# Mutating a nanobody against a Ruegeria ACT domain-containing protein

The target was an ACT domain-containing protein from Ruegeria.

Target sequence: MNDPVFETKAMIAGMRPAIQPGEFAFVIWPKDKVWPKGTRASIVEAEGLSLVVPIDAAPSDALAMRCITLQVHSSLEGVGLMAAVSDTLAKSGIPANVIAGYHHDHVFVPTHQAQSALDLLMTLQQSAME

Starting nanobody, numbered sequentially along its chain: QVQLQESGGGLVQAGGSLRLSCAASGFTDDIDVMGWYRQAPGKEREFVAAIKLSGTTYYADSVKGRFTISRDNAKNTVYLQMNSLKPEDTAVYYCAAFSLDEDKVDLYWGQGTQVTVSS

Here is the predicted structure of the unmutated complex.
């Protein structure tokens, strides 16, 4: 069995972050309204339905975000990958909003910090490589 | 306590050169990657160059051929030789250090040093 530290380092080394086209926003959405085309995620909360939608479907004052996909396969039982990613971004003042997909993790960051976030995650990946 | 101390910034004419240094202290483990980022007013902090403990280097496209990163592992010090400087290189340059151990990744920033390139 792999030690969690080694498994985490291997996942970081292989994560190959990739910025996805387009801009998105986290919004509250009326539950009886048709979802915008291109909606990336949904979650039901006590206050209502939250969606991650293309920016053109969001209010004009919404925070525009870019999606960085970690191309390593997601593990719901994995430890450490999202902690390392989130800690790296937090230490640079970059808010990270993570959505775990069945196949990959997706990190949403403000558009004005997206290239900086991508650069930091690439450097983090390099630090884990032998 | 962990500390990164930059030096070597200043004012220089376009076409000139500067050499930045960043000395790291207080680290208990090896520093896996040391590097430089920069931030101009109104812009996001961007990657400039990085060097691994092994000596492998990485550069942003905008600085390739003009900047050279090196490190002295015995002194835990990273250097950035900046040649053929352009006004668009004007920014605060930040030293960064990535240190991985068994349980976590640590990213540390220096306080920054101003580089100003006049035309």
């Amino acid at each position: 069995m792999n030690d969690p530290v080694f498994e985490t380092k291997a996942m970081i080394a292989g994560m190959r972050p990739a910025i996805q086209p387009g801009e998105f926003a986290f919004v509250i959405w009326p539950k009886d309204k048709v979802w915008p085309k291109g909606t990336r995620a949904s979650i039901v909360e006590a206050e209502g339905l939250s969606l991650v939608v293309p920016i053109d479907a969001a209010p004009s004052d919404a925070l525009a975000m870019r999606c960085i996909t970690l191309q390593v396969h997601s593990s719901l039982e994995g430890v450490g990958l999202m902690a390392a990613v989130s800690d790296t971004l937090a230490k640079s003042g970059i808010p990270a909003n993570v959505i775990a997909g069945y196949h990959h993790d997706h990190v949403f960051v403000p558009t004005h910090q997206a290239q900086s976030a991508l650069d930091l995650l690439m450097t983090l990946q390099q630090s884990a490589m032998e | 306590q962990v500390q990164l101390q930059e030096s070597g910034g200043g004012l220089v004419q376009a076409g000139g050169s500067l050499r930045l240094s960043c000395a790291a202290s207080g680290f208990t483990d090896d520093i896996d990657v040391m590097g430089w980022y920069r931030q101009a007013p109104g812009k996001e902090r961007e990657f400039v160059a990085a060097i691994k403990l092994s000596g492998t280097t990485y550069y942003a496209d905008s600085v390739k051929g003009r900047f050279t990163i090196s490190r002295d592992n015995a002194k835990n010090t990273v250097y950035l030789q900046m040649n053929s400087l352009k006004p668009e290189d004007t920014a605060v340059y930040y030293c960064a250090a990535f240190s991985l151990d068994e349980d976590k990744v640590d990213l540390y920033w220096g306080q920054g040093t101003q580089v100003t390139v006049s035309s």

All structures and outcomes here were predicted by computation, and real binding may differ.

## Trial 1: aspartate 32 to tyrosine

The binder's Asp32, in CDR1, rested against target Ser127. With tyrosine there, the binder was predicted to underperform the starting design, which remained the template for further mutations.

Tyr32 hydrogen-bonded to target Lys9 and touched Ser127 and Glu130. However, the binder's framework lost hydrogen bonds to target Ser116 and Asp119, suggesting that accommodating the ring shifted the wider interface.

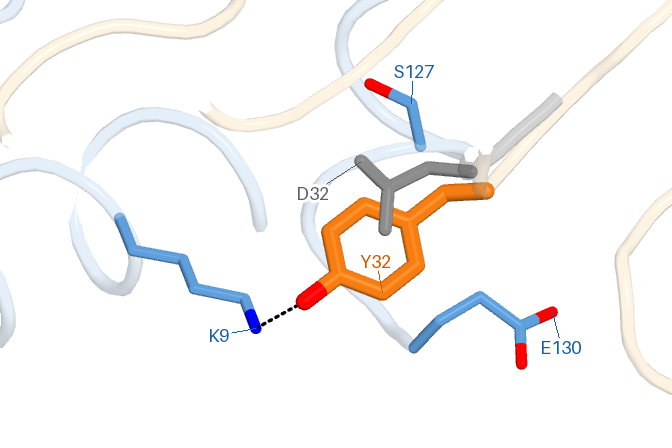
Aspartate 32 to tyrosine, with the old side chain gray, the new one orange, and target Lys9, Ser127 and Glu130 blue. The close-ups each come from a single predicted structure, whose polar contacts are dashed; some don't hold up in repeat predictions, and the text doesn't count them.

## Trial 2: phenylalanine 98 to valine

The binder's Phe98, in CDR3, lay across Thr123, Leu124 and Ser127 on a target helix. Judged against the template, valine conferred greatly diminished predicted binding.

The variant could not be placed reliably on the target. Valine was probably too small to replace the ring's broad contact, and Phe98 stayed.

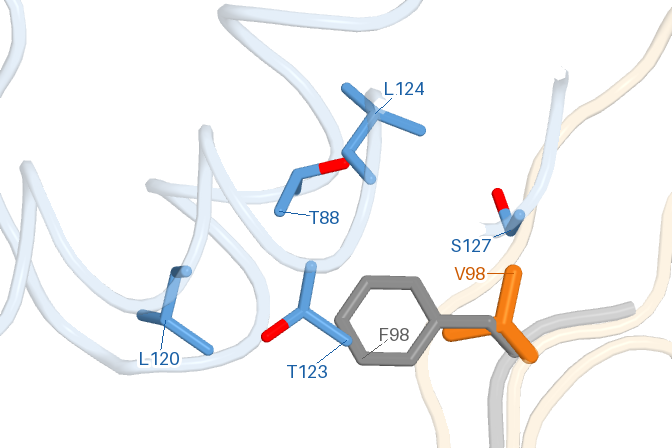
Phenylalanine 98 to valine, overlaid on the template's pose beside target Thr123, Leu124 and Ser127.

## Trial 3: valine 33 to threonine and leucine 107 to alanine

The binder's Val33 touched target Ser127, while its Leu107 leaned on target Thr88 and Lys91. This variant's affinity was estimated to be far lower than the template's, and both mutations were dropped.

No dependable complex emerged. Shortening the leucine may have removed useful packing, although the more polar threonine could also have contributed.

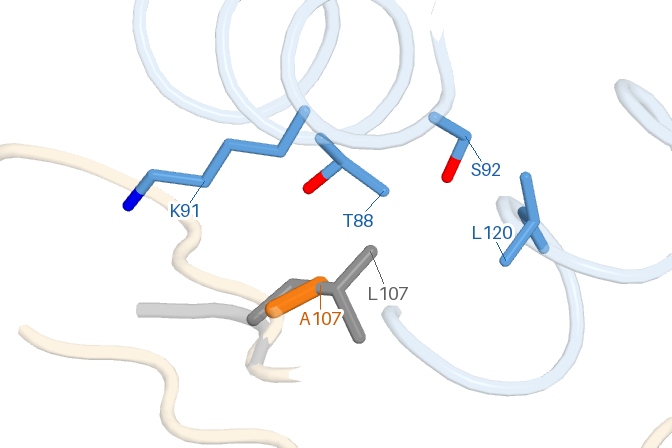
Leucine 107 to alanine, overlaid on the template's pose beside target Thr88 and Lys91.

## Trial 4: lysine 104 to serine and aspartate 106 to asparagine

In CDR3, Lys104 had no lasting target contact, while Asp106 formed a salt bridge with target Lys91 but sat near the target's similarly charged Asp87. Together, the mutations pushed predicted binding upward, and both entered the template.

Ser104 also lacked a steady partner, and Asn106 only grazed target Lys91. Relief of charge repulsion may have outweighed the lost salt bridge, but neither mutation was tested alone.

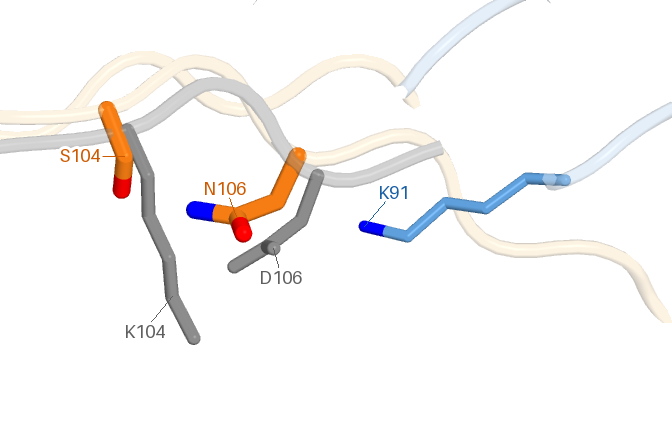
Lysine 104 to serine and aspartate 106 to asparagine, with target Lys91.

## Trial 5: aspartate 32 to arginine

The template's Asp32 still lay against target Ser127. Arginine made modelled binding stronger and was carried forward.

Arg32 kept that contact, hydrogen-bonded to the backbone of target Ser127 and Met129, and formed a salt bridge with Glu130. Its long reach and hydrogen-donating guanidinium group probably suited this helix end and tail, despite the target's positive Lys9 nearby.

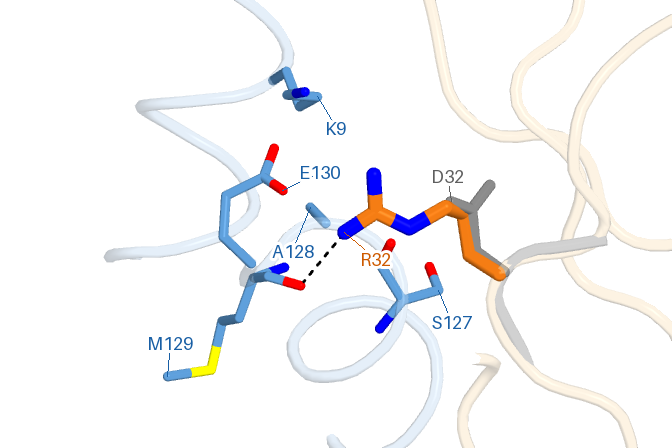
Aspartate 32 to arginine, with target Lys9, Ser127, Met129 and Glu130.

## Trial 6: arginine 32 to serine and aspartate 103 to phenylalanine

The binder's Arg32 engaged target Ser127, Met129 and Glu130, while Asp103 in CDR3 brushed target Val5 and Thr8. The double mutant was predicted to perform like the template, which was retained.

Ser32 lacked the salt bridge but still hydrogen-bonded to the backbone of target Ser127. Phe103 settled against target Val5, and the backbone of binder Asp101 bonded to target Lys9. These gains may have offset the losses.

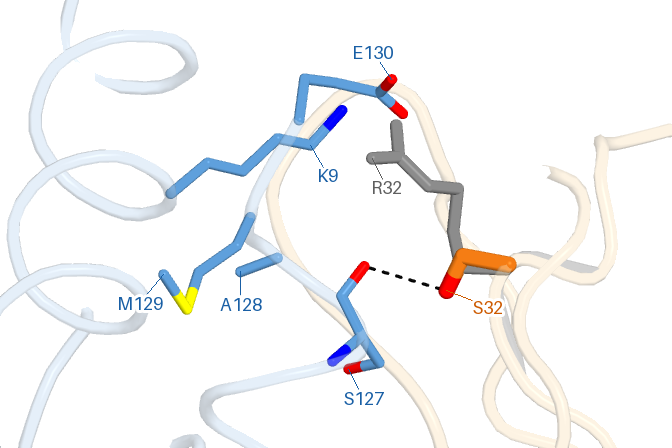
Arginine 32 to serine, with target Ser127, Met129 and Glu130.

## Trial 7: phenylalanine 98 to glutamine

The binder's Phe98 covered target Thr123, Leu124 and Ser127. Compared with the template, glutamine conferred much weaker computed binding and was discarded.

The binding geometry became uncertain. A flexible, polar amide was presumably a poor substitute for a flat aromatic surface.

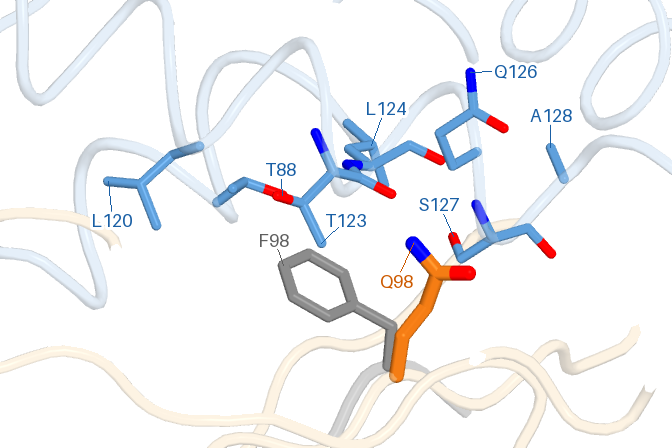
Phenylalanine 98 to glutamine, overlaid on the template's pose beside target Thr123, Leu124 and Ser127.

## Trial 8: aspartate 103 to methionine

The binder's Asp103 made only glancing contact with target Val5 and Thr8. The methionine variant's affinity was estimated to be close to the template's, so aspartate stayed.

Met103 merely skimmed target Thr8, probably burying too little surface for its hydrophobicity to matter.

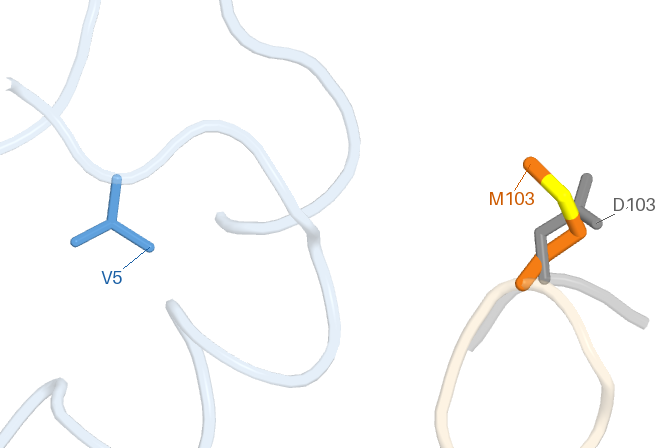
Aspartate 103 to methionine, with target Val5.

## Trial 9: tyrosine 58 to asparagine

The binder's Tyr58, in CDR2, lay against target Gln126 and hydrogen-bonded to it. Asparagine left predicted binding basically where it was, and the template stood.

Asn58 had no persistent target contact, which suggested that the tyrosine's interaction contributed little. Exposed hydrogen bonds often do, because water can replace them.

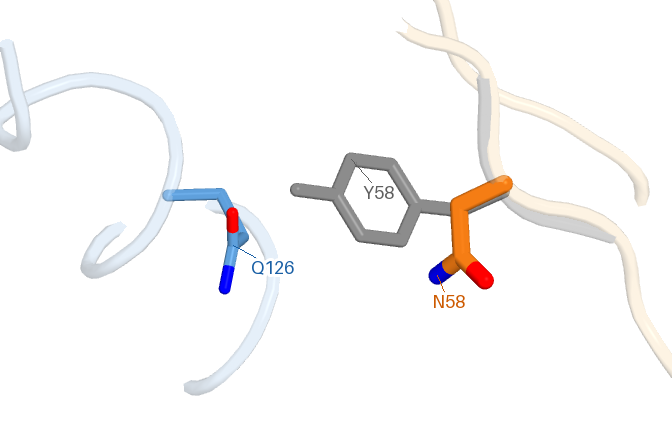
Tyrosine 58 to asparagine, with target Gln126.

## Trial 10: leucine 53 to arginine and valine 105 to isoleucine

Leu53 in CDR2 had no regular target partner, while Val105 in CDR3 touched target Leu124 and Ala128. The pair made predicted binding stronger, and this variant became the template.

Ile105 kept the valine's contacts and also reached target Ser127, whereas Arg53 remained unengaged. The extra carbon at 105 plausibly improved the fit, although an indirect contribution from Arg53 could not be excluded.

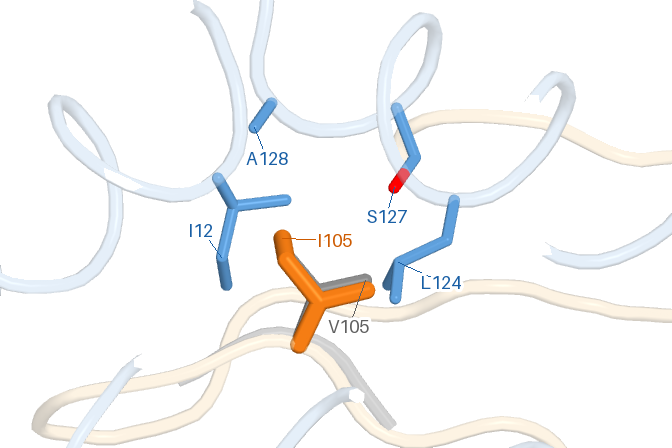
Valine 105 to isoleucine, with target Leu124, Ser127 and Ala128.

## Trial 11: arginine 32 to lysine and isoleucine 105 to valine

The binder's Arg32 bonded to target Ser127, Met129 and Glu130, and its Ile105 met target Leu124, Ser127 and Ala128. With both mutations, the binder was predicted to underperform the template, so neither was kept.

Lys32 touched target Ser127 and Glu130 without the backbone hydrogen bonds or salt bridge, and Val105 reached only target Leu124. Either loss could have outweighed the new hydrogen bonds that appeared elsewhere.

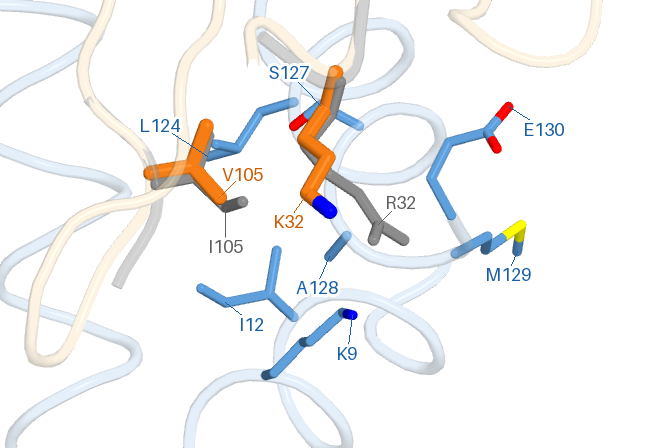
Arginine 32 to lysine and isoleucine 105 to valine, with target Leu124, Ser127, Ala128 and Glu130.

## Trial 12: arginine 32 to lysine and aspartate 101 to leucine

The binder's Arg32 held the target's tail, while Asp101 in CDR3 had no stable contact. Relative to the template, the pair conferred diminished predicted binding and was set aside.

Leu101 found no partner. Lys32 touched target Ser127 and remained near the target's like-charged Lys9, and binder Lys52 lost its bond to the backbone of target Glu130. Positive charge alone seemed unable to replace arginine's hydrogen bonding.

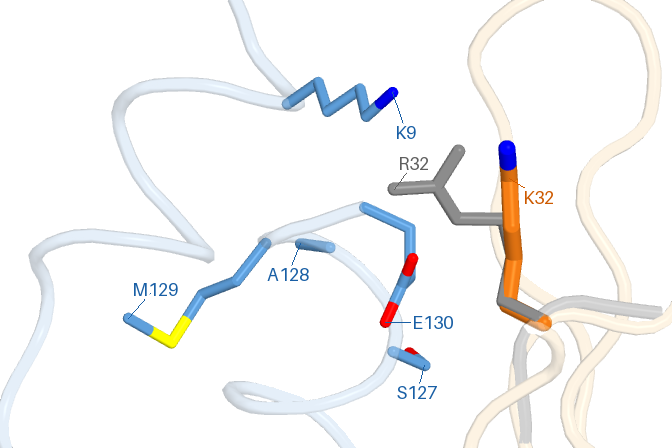
Arginine 32 to lysine, with target Lys9, Ser127 and Glu130.

## Trial 13: phenylalanine 98 to tyrosine and aspartate 103 to serine

The binder's Phe98 sat on target Thr123, Leu124 and Ser127, and its Asp103 now rested on target Val5. The variant's estimated affinity was close to that of the template, which stayed unchanged.

Tyr98 preserved the ring's contacts and added a hydrogen bond to the backbone of target Leu120. Ser103 only brushed the target, and binder Leu107 lost its packing against target Lys91. Retaining an aromatic ring probably explained why tyrosine was tolerated.

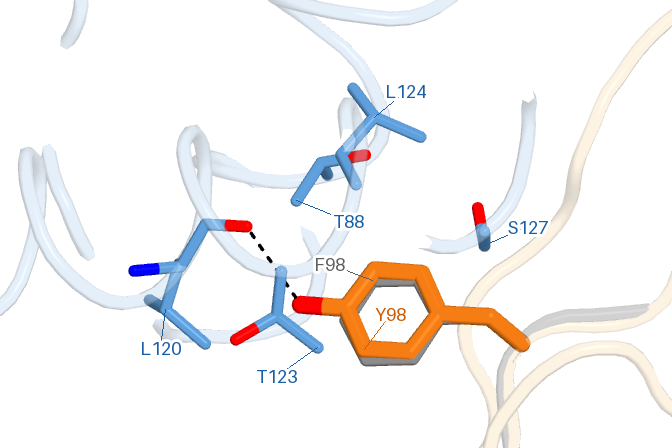
Phenylalanine 98 to tyrosine, with target Leu120, Thr123, Leu124 and Ser127.

## Trial 14: aspartate 103 to serine and asparagine 106 to leucine

The binder's Asp103 contacted target Val5, and its Asn106 grazed target Asp87 and Lys91. The mutations basically moved predicted binding nowhere and were not adopted.

Ser103 made only light contacts, while Leu106 lay against target Asp87. Hydrogen bonds gained elsewhere brought no evident benefit. Leucine, like asparagine, may have been acceptable because it placed no negative charge beside that aspartate.

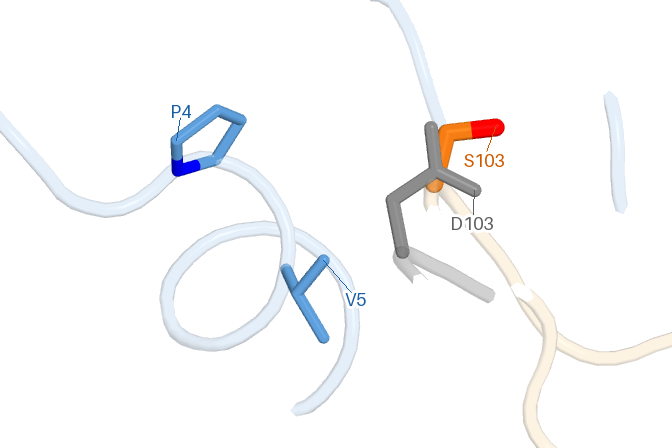
Aspartate 103 to serine, with target Pro4 and Val5.

## Trial 15: arginine 32 to lysine and leucine 100 to isoleucine

The binder's Arg32 bonded to the target's helix end and tail, while Leu100 in CDR3 touched target Val5 and Lys9. The mutations made computed binding weaker than the template's and were dropped.

Ile100 retained only target Lys9, and Lys32 again lacked arginine's backbone bonds and salt bridge. The recurring pattern implicated lysine, although it was never tested alone.

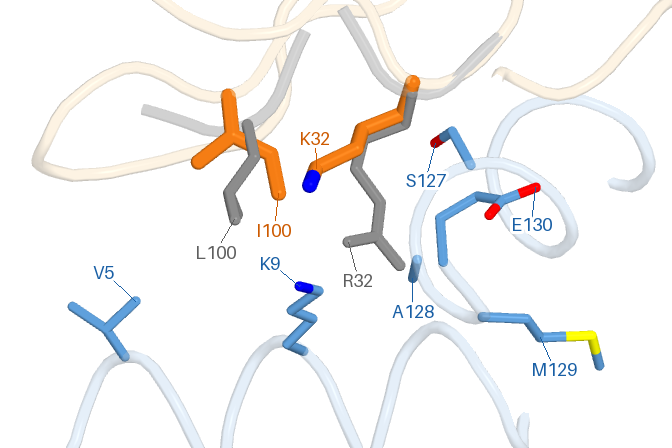
Arginine 32 to lysine and leucine 100 to isoleucine, with target Val5, Lys9, Ser127 and Glu130.

## Trial 16: phenylalanine 98 to isoleucine and aspartate 101 to tryptophan

The binder's Phe98 spanned target Thr123, Leu124 and Ser127, whereas its Asp101 had no consistent partner. This variant was predicted to underperform the template by a wide margin and was rejected.

No trustworthy arrangement of the complex was found. Loss of the ring at 98 was the likelier cause, given the valine and glutamine results, but the bulky tryptophan may also have interfered.

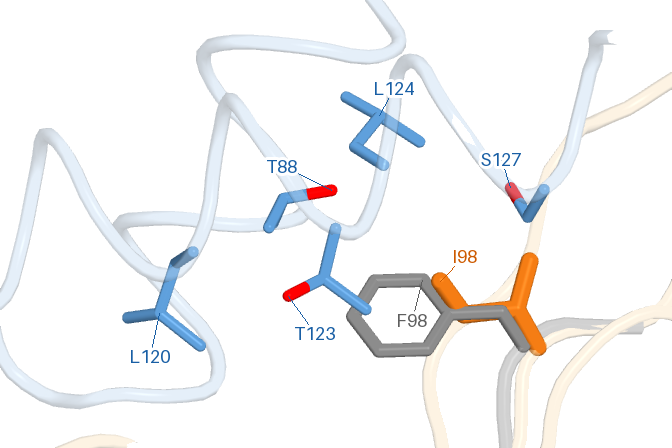
Phenylalanine 98 to isoleucine, overlaid on the template's pose beside target Thr123, Leu124 and Ser127.

## Trial 17: aspartate 101 to glutamate

The binder's Asp101 made no sustained contact with the target. Judged against the template, glutamate conferred essentially no change in predicted binding, so aspartate remained.

Glu101 was equally unengaged, and lengthening the side chain while keeping its charge probably altered little at the interface.

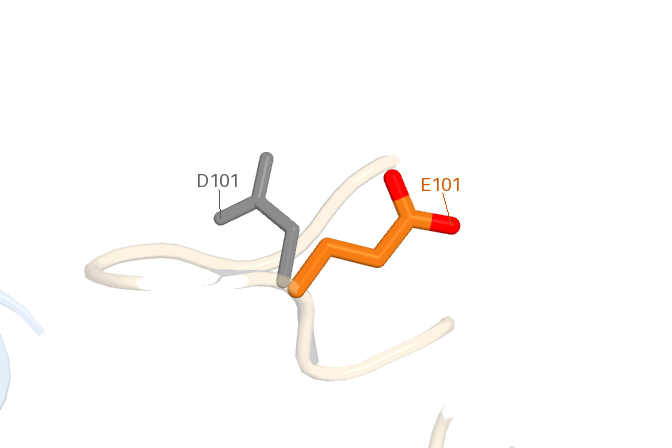
Aspartate 101 to glutamate, with no target residue near enough to draw.

## Trial 18: aspartate 103 to tyrosine and leucine 107 to glutamate

The binder's Asp103 touched target Val5, while its Leu107 lay along target Lys91 and bonded to it through the binder's backbone. The variant's affinity was estimated to be far lower than the template's, and neither mutation was kept.

The complex was too uncertain to reveal contacts. Because position 103 had tolerated varied residues, suspicion fell on Glu107, which replaced a hydrophobic surface with a charge.

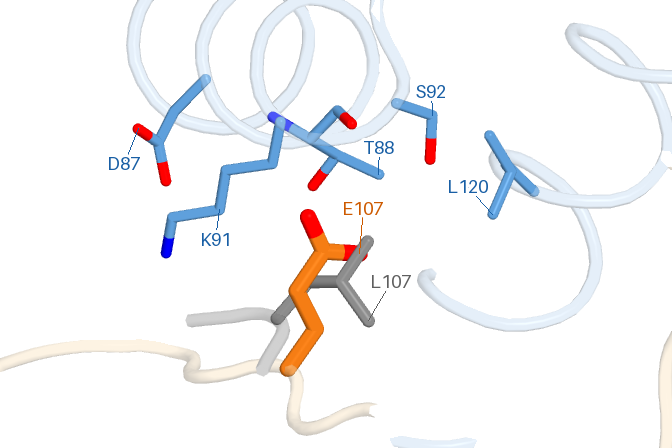
Leucine 107 to glutamate, with target Asp87, Thr88 and Lys91.

## The resulting design

The best design was the template established in trial 10: QVQLQESGGGLVQAGGSLRLSCAASGFTDDIRVMGWYRQAPGKEREFVAAIKRSGTTYYADSVKGRFTISRDNAKNTVYLQMNSLKPEDTAVYYCAAFSLDEDSINLYWGQGTQVTVSS

It carried aspartate 32 to arginine, leucine 53 to arginine, lysine 104 to serine, valine 105 to isoleucine and aspartate 106 to asparagine. It was predicted to bind far better than the starting nanobody, with a confidently modelled interface.

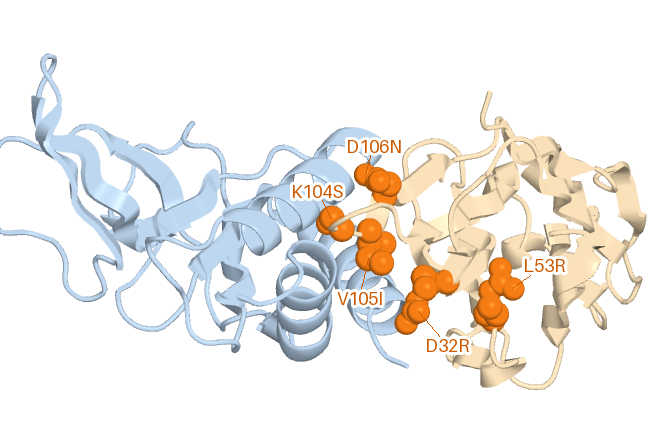
The whole final complex, with the target pale blue, the binder pale orange and side chains that differ from the start as orange spheres.

## What this target wants from a binder

The predictions favored CDR3 packing against the target helix bearing Thr123, Leu124 and Ser127. The clearest need was an aromatic ring at binder position 98, either phenylalanine or tyrosine. Isoleucine at 105, against the same helix, and leucine at 107, against target Lys91, also appeared preferable, though that evidence came from paired mutations. The binder's framework residues Tyr37 and Trp109 added packing and hydrogen bonds but were never varied.

At binder position 32, the predictions favored arginine, which reached both the target's backbone and Glu130. A neutral residue seemed to suit binder position 106, while 58, 101 and 103 accepted some substitutions without gain.

The predictions argued against nonaromatic residues at 98 and tyrosine or aspartate at 32, and less directly against lysine at 32 and alanine or glutamate at 107.